A binder to this site on the bacterial very short patch repair endonuclease faces a mixed chemical problem. Exposed aromatic rings sit among loops rich in arginine and lysine, so a partner must cover a greasy surface while accommodating the positive charges around it.

The target sequence: MADVHTSEVRSKNMRAIRTRDTAIERHLAALLTDLGLHYRLQDKTLPGRPDFILPEWRAIIFVHGCFWHGHHCHLFKLPATRTAFWQGKIDSNIARDRRHVEELTASGWRVLLVWECAMRGKTRLEQRAISSRLEEWICAAVGNGEIDECGIRQL

The starting design, an 89-residue minibinder: MRSPLEALEEEGFEFFMGRATPEDVRRAMSALERIRREYRLTGEEEEKLEKLEELIEEARRAPGGIPSDELGSKIFYRAYLLVRFLEAR

Structure prediction before any mutation:
């Protein structure tokens, strides 16, 4: 089992790993636009580079892939191969996500997490249900939230 | 004797790590073919599998045998979802 240069390649690729899912982000952007809500995309100056910023409501939305951010739903299963690697990666992401939400909240932002399972898979919410929950949360101006395949809940 | 799902999962990791050697591509394609033979795929599942094959072929053509991080992650995640859906049957 000769793996002459695998270590260096792994390190380089690990540093460049991206978890962005543009299809889900585009879908959510369309929903916000249809609701007539004004938003900005991917503010690099804020903790976590939020996917959507709605300044009028002091609201931030993150779009999270369920695997990448450790959301235990029907889309999540820790792989049987290279399990320790994946567990470590996911645990690091969860810790980072928590820190970002805490920092944003301390700065007066409200944060909504929108999970991939709400928008993808056989148990995904209907588009109208997602739109309704988005509008309700954004306009309510109270607390942090999350939307997953089961609906909306407080974070 | 590893199942084709376990084999695909392992090769998905290799693509995620930026490796698309001829051997990695061969193993991944072999796993997908075994999935076709061992599972009764719906038309939608076959389309997902075909898309995955297209991405793997793109990775084979990557300069220096190193697919971009975006491509490697896409291959991994599509393989991951395919495995998840088939295991749930």

In the starting model, binder F13 and F16 on helix 1 and F76, Y77 and Y80 on helix 4 gather around the target's aromatic patch of F67, W68, F85 and W86. All structures and binding changes here come from computational prediction, not from measurement.

Step 1 tries E10R, which is predicted to diminish binding sharply. Binder E10 only grazes target T81 and R82, yet with arginine there the complex cannot be modelled reliably. Repulsion from target R82 is a plausible cause.

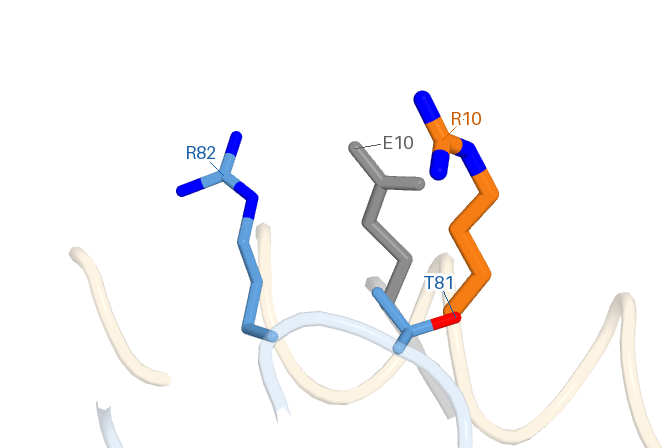
E10R is shown with target T81 and R82, with the old side chain gray, the new one orange and target residues blue. Here and below, any dashes link polar atoms that lie close in one sampled model; the text counts only contacts that most of the models share.

In step 2, M17E leaves predicted binding essentially unchanged. The methionine lies against target R10 and F85 and makes a backbone hydrogen bond to N13, whereas glutamate merely brushes target K12. Binder E14 also loses its salt bridge to target R82, while binder F85 gains contact with target G121. The methionine seems dispensable, but the starting design remains the current lead.

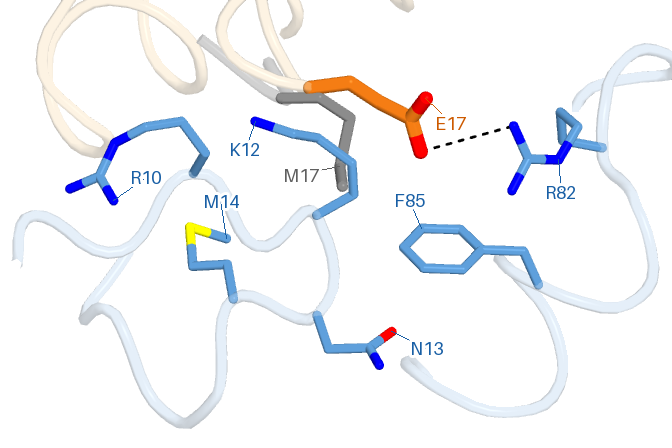
M17E is shown with target R10, K12, N13, M14, R82 and F85.

Step 3, F16L+E87N, is predicted to diminish binding greatly. Binder F16 nestles against target W68, F85 and W86, and binder E87 forms a salt bridge with target K77. Leucine offers less surface than a ring, and asparagine has no charge. Either loss could explain why the variant has no dependable placement.

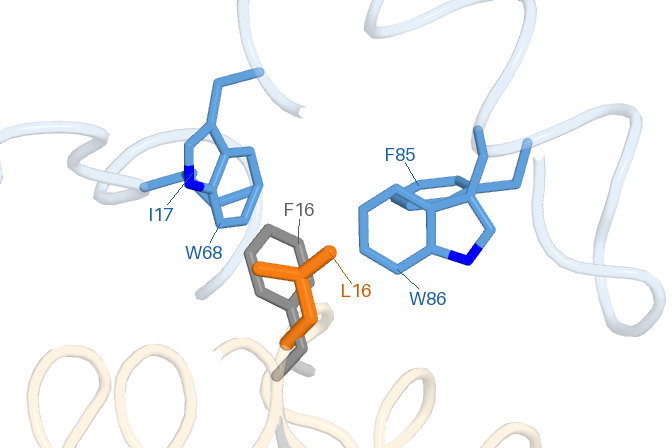
F16L, laid onto the earlier design's pose, is shown with target I17, W68, F85 and W86.

With Y80L+R84Q in step 4, predicted binding is much diminished. Binder Y80 rests on target F67 and hydrogen bonds to the backbone of L75 and K77, which a leucine side chain cannot do. Binder R84 lies along target K77 despite their like charges. The variant's position is uncertain, and although the missing tyrosine is a natural suspect, neither mutation is tested alone.

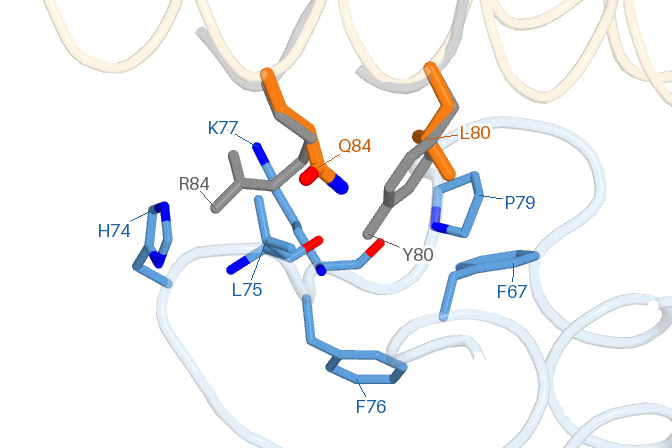
Y80L+R84Q, laid onto the earlier design's pose, is shown with target F67, H74, L75, F76, K77 and P79.

Step 5 introduces M17F+R19Y and is predicted to diminish binding severely. Tyrosine removes a positive charge near target R82, while phenylalanine replaces the flexible methionine beside target R10 and F85. No trustworthy complex emerges, perhaps because one or both rings fit poorly.

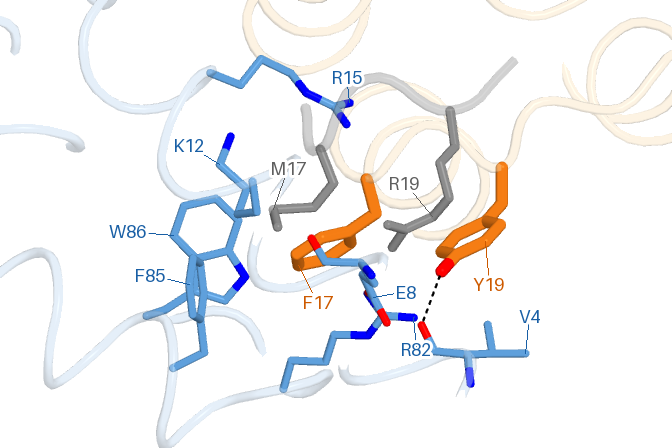
M17F+R19Y is shown with target V4, E8, K12, R15, R82, F85 and W86.

F76W, in step 6, makes no appreciable difference to predicted binding. Tryptophan keeps the phenylalanine's contacts with target F67, W68 and W86 and also reaches P79, while binder F85 picks up target G121. There appears to be room for a larger ring but no reward for it, and the mutation is set aside.

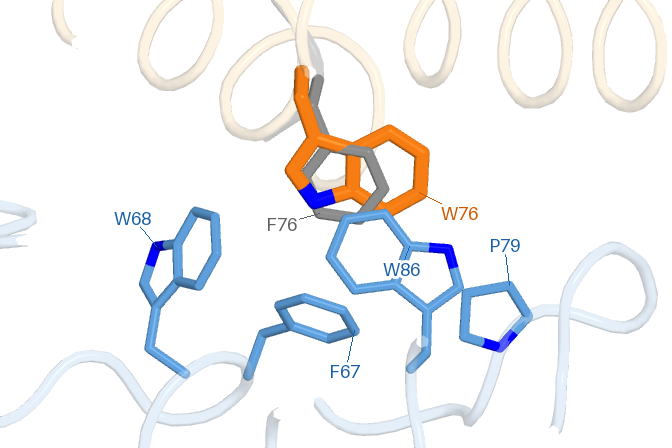
F76W is shown with target F67, W68, P79 and W86.

Step 7 tries K48I, which is predicted to boost binding. Neither residue at this helix 3 position keeps contact with the target, so the effect is probably indirect. Nearby binder E44 gains a salt bridge to target R124 and a hydrogen bond to the backbone of G121. Binder F16 adds a backbone hydrogen bond to target K12, and binder R19 is no longer close to target R82. Isoleucine may adjust how the helix sits, or removing the lysine may free E44 to pair with the target. This variant becomes the current lead.

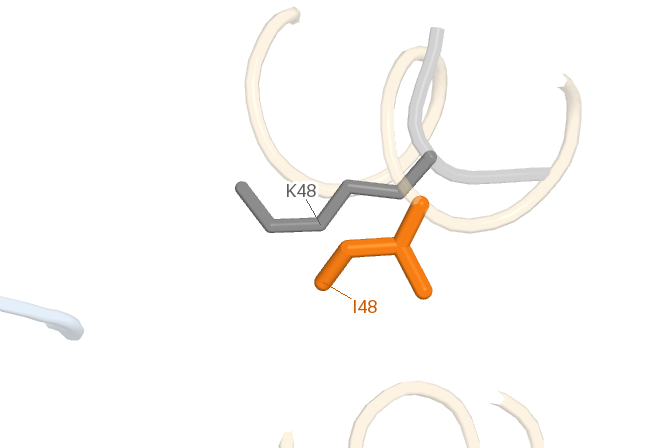
K48I is shown with the old binder laid onto the new pose and no target residue close enough to draw.

In step 8, R78E+R84G is predicted to diminish binding substantially. In the current lead, binder R78 pairs with target D21, though it also lies near target R120. Glutamate would forfeit that pairing, while glycine would remove the side chain beside target K77 and might loosen helix 4. Without a reliable model of the variant, these remain possibilities.

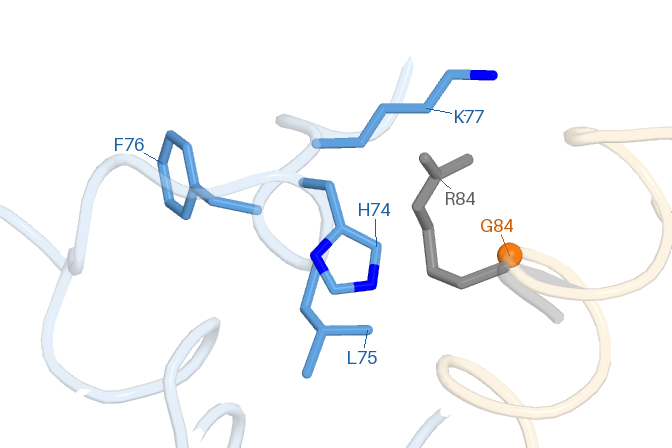
R84G is shown with target H74, L75, F76 and K77.

Step 9, M17E+D24N, is predicted to boost binding. Binder position 17 trades contacts with target N13 and F85 for a salt bridge to R82, and binder F16 loses touch with target I17. Position 24, on helix 2, has no lasting target contact before or after. The salt bridge is an appealing explanation, but M17E alone was neutral in step 2, so the gain may depend on D24N or the K48I background. Both mutations join the current lead.

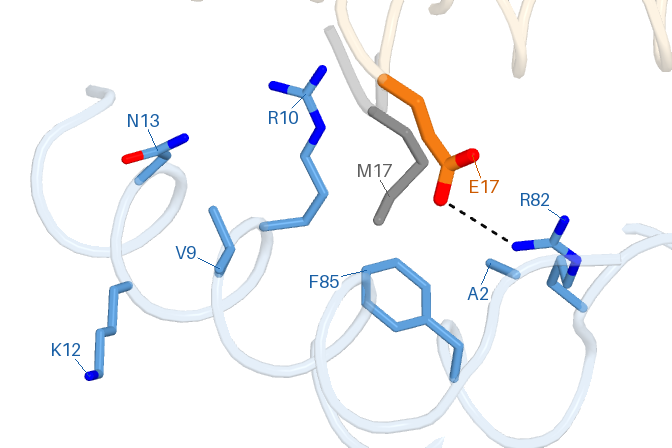
M17E is shown with target A2, V9, R10, K12, N13, R82 and F85.

For L81E in step 10, the prediction is greatly diminished binding. The helix 4 leucine leans on target R120. Glutamate forms a salt bridge with that arginine, as binder E44 now does, but it also approaches the negative target E116, and binder R78 sits close to target R120. Repulsion and lost hydrophobic contact probably outweigh the new pairings, a reminder to check every neighbor of an added charge.

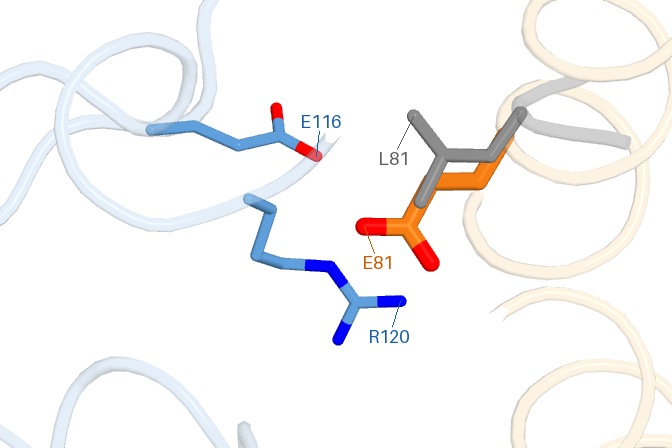
L81E is shown with target E116 and R120.

Step 11 combines L55E+P67V+V83I and is predicted to boost binding. These positions, in helix 3, a loop and helix 4, make no persistent target contact in either form. Elsewhere, binder E9 gains a hydrogen bond to the backbone of target A80, and binder E9 and F13 both settle against target T81. A subtle shift in the fold could be responsible, but the contacts do not reveal which mutation matters. All three are carried forward.

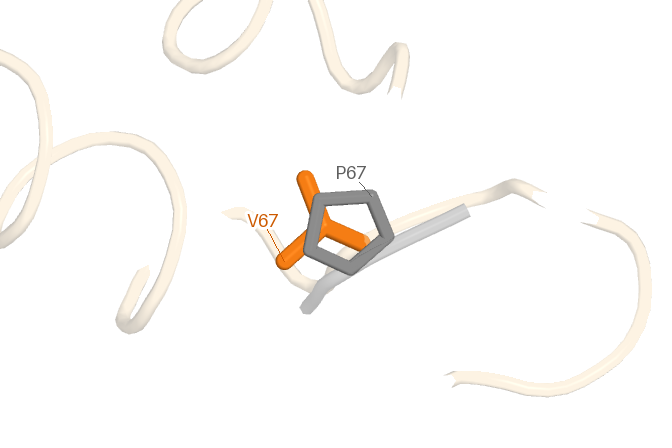
P67V is shown with no target residue close enough to draw.

E9R, in step 12, is predicted to diminish binding steeply. The glutamate touches target P79 and T81 and hydrogen bonds to the A80 backbone, and arginine keeps none of this. Binder F13 also loses target T81, and a salt bridge from binder R78 to target D21 does not make up the difference. This loop seems to suit a shorter side chain that can accept a hydrogen bond.

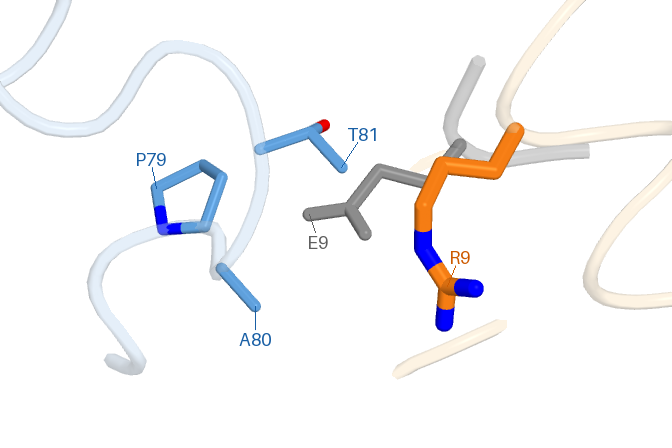
E9R is shown with target P79, A80 and T81.

Step 13 tests E10L, and predicted binding holds about level. Like glutamate, leucine only skims target T81, and the current lead stays. This suggests that the trouble in step 1 came from adding arginine more than from losing the acid.

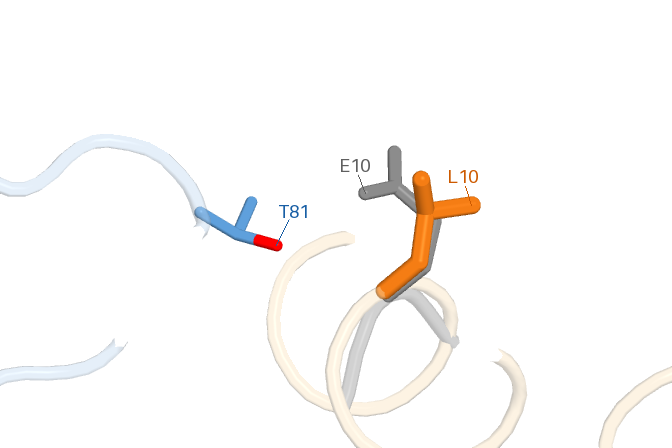
E10L is shown with target T81.

In step 14, F16Q+E44F is predicted to diminish binding heavily. Binder F16 fits against target I17, W68, F85 and W86, a poor setting for polar glutamine. Phenylalanine, in turn, cannot reproduce the polar links from binder E44 to target G121 and R124. The variant cannot be placed with confidence, and either change could be the cause.

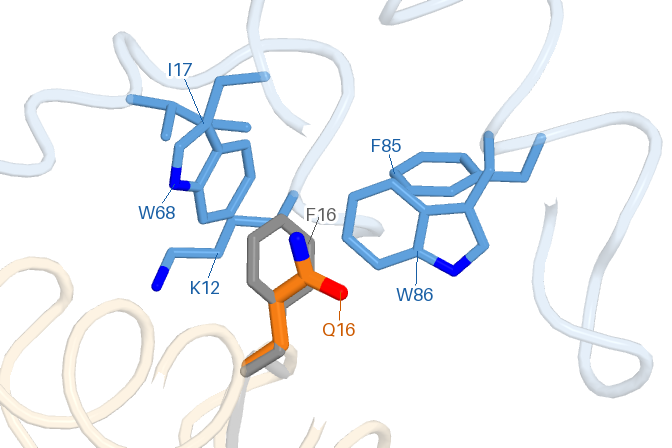
F16Q, laid onto the earlier design's pose, is shown with target K12, I17, W68, F85 and W86.

Step 15, E50R+R89K, has little effect on predicted binding. Neither the helix 3 position nor the binder's terminal residue holds a target contact before or after, and the pair is not kept.

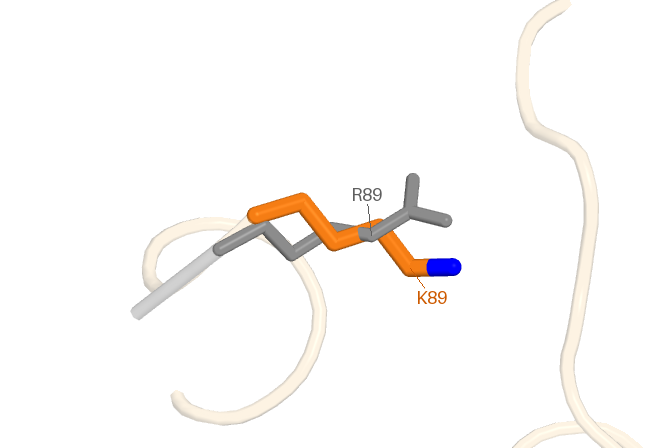
R89K is shown with no target residue close enough to draw.

The best design overall carries M17E+D24N+K48I+L55E+P67V+V83I, which together are predicted to boost binding greatly over the start.

Its sequence: MRSPLEALEEEGFEFFEGRATPENVRRAMSALERIRREYRLTGEEEEILEKLEEEIEEARRAPGGIVSDELGSKIFYRAYLLIRFLEAR

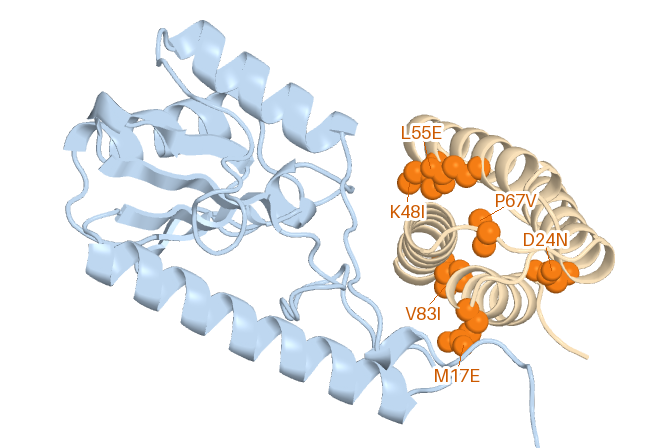
The whole final complex is shown with the target pale blue, the binder pale orange and side chains that differ from the start as orange spheres.

The predictions favor a binder that meets this target's aromatic patch with rings of its own: F13 and F16 on one helix, and F76, Y77 and Y80 on another, with tryptophan tolerated at 76. The tyrosines also supply hydrogen bonds, binder Y77 to target E116 and binder Y80 to the target backbone.

Around that core, the favored design places glutamates where they have partners: binder E9 at the backbone of target A80, E44 at target G121 and R124, and E87 at target K77. Binder E17 can pair with target R82, though that bridge is not a steady feature of the final model. Binder position 81 does better with hydrophobic leucine than with an acid, even beside an arginine. Positions away from the target, such as binder 48, also deserve attention, since they can change contacts made by others.

The predictions argue against arginine at binder positions 9 and 10, and against an acid near target E116. Less certainly, because the mutations came in pairs, they also discourage removing the rings at binder 16 and 80, adding rings at 17 and 19, or replacing the charged residues at 44, 78, 84 and 87.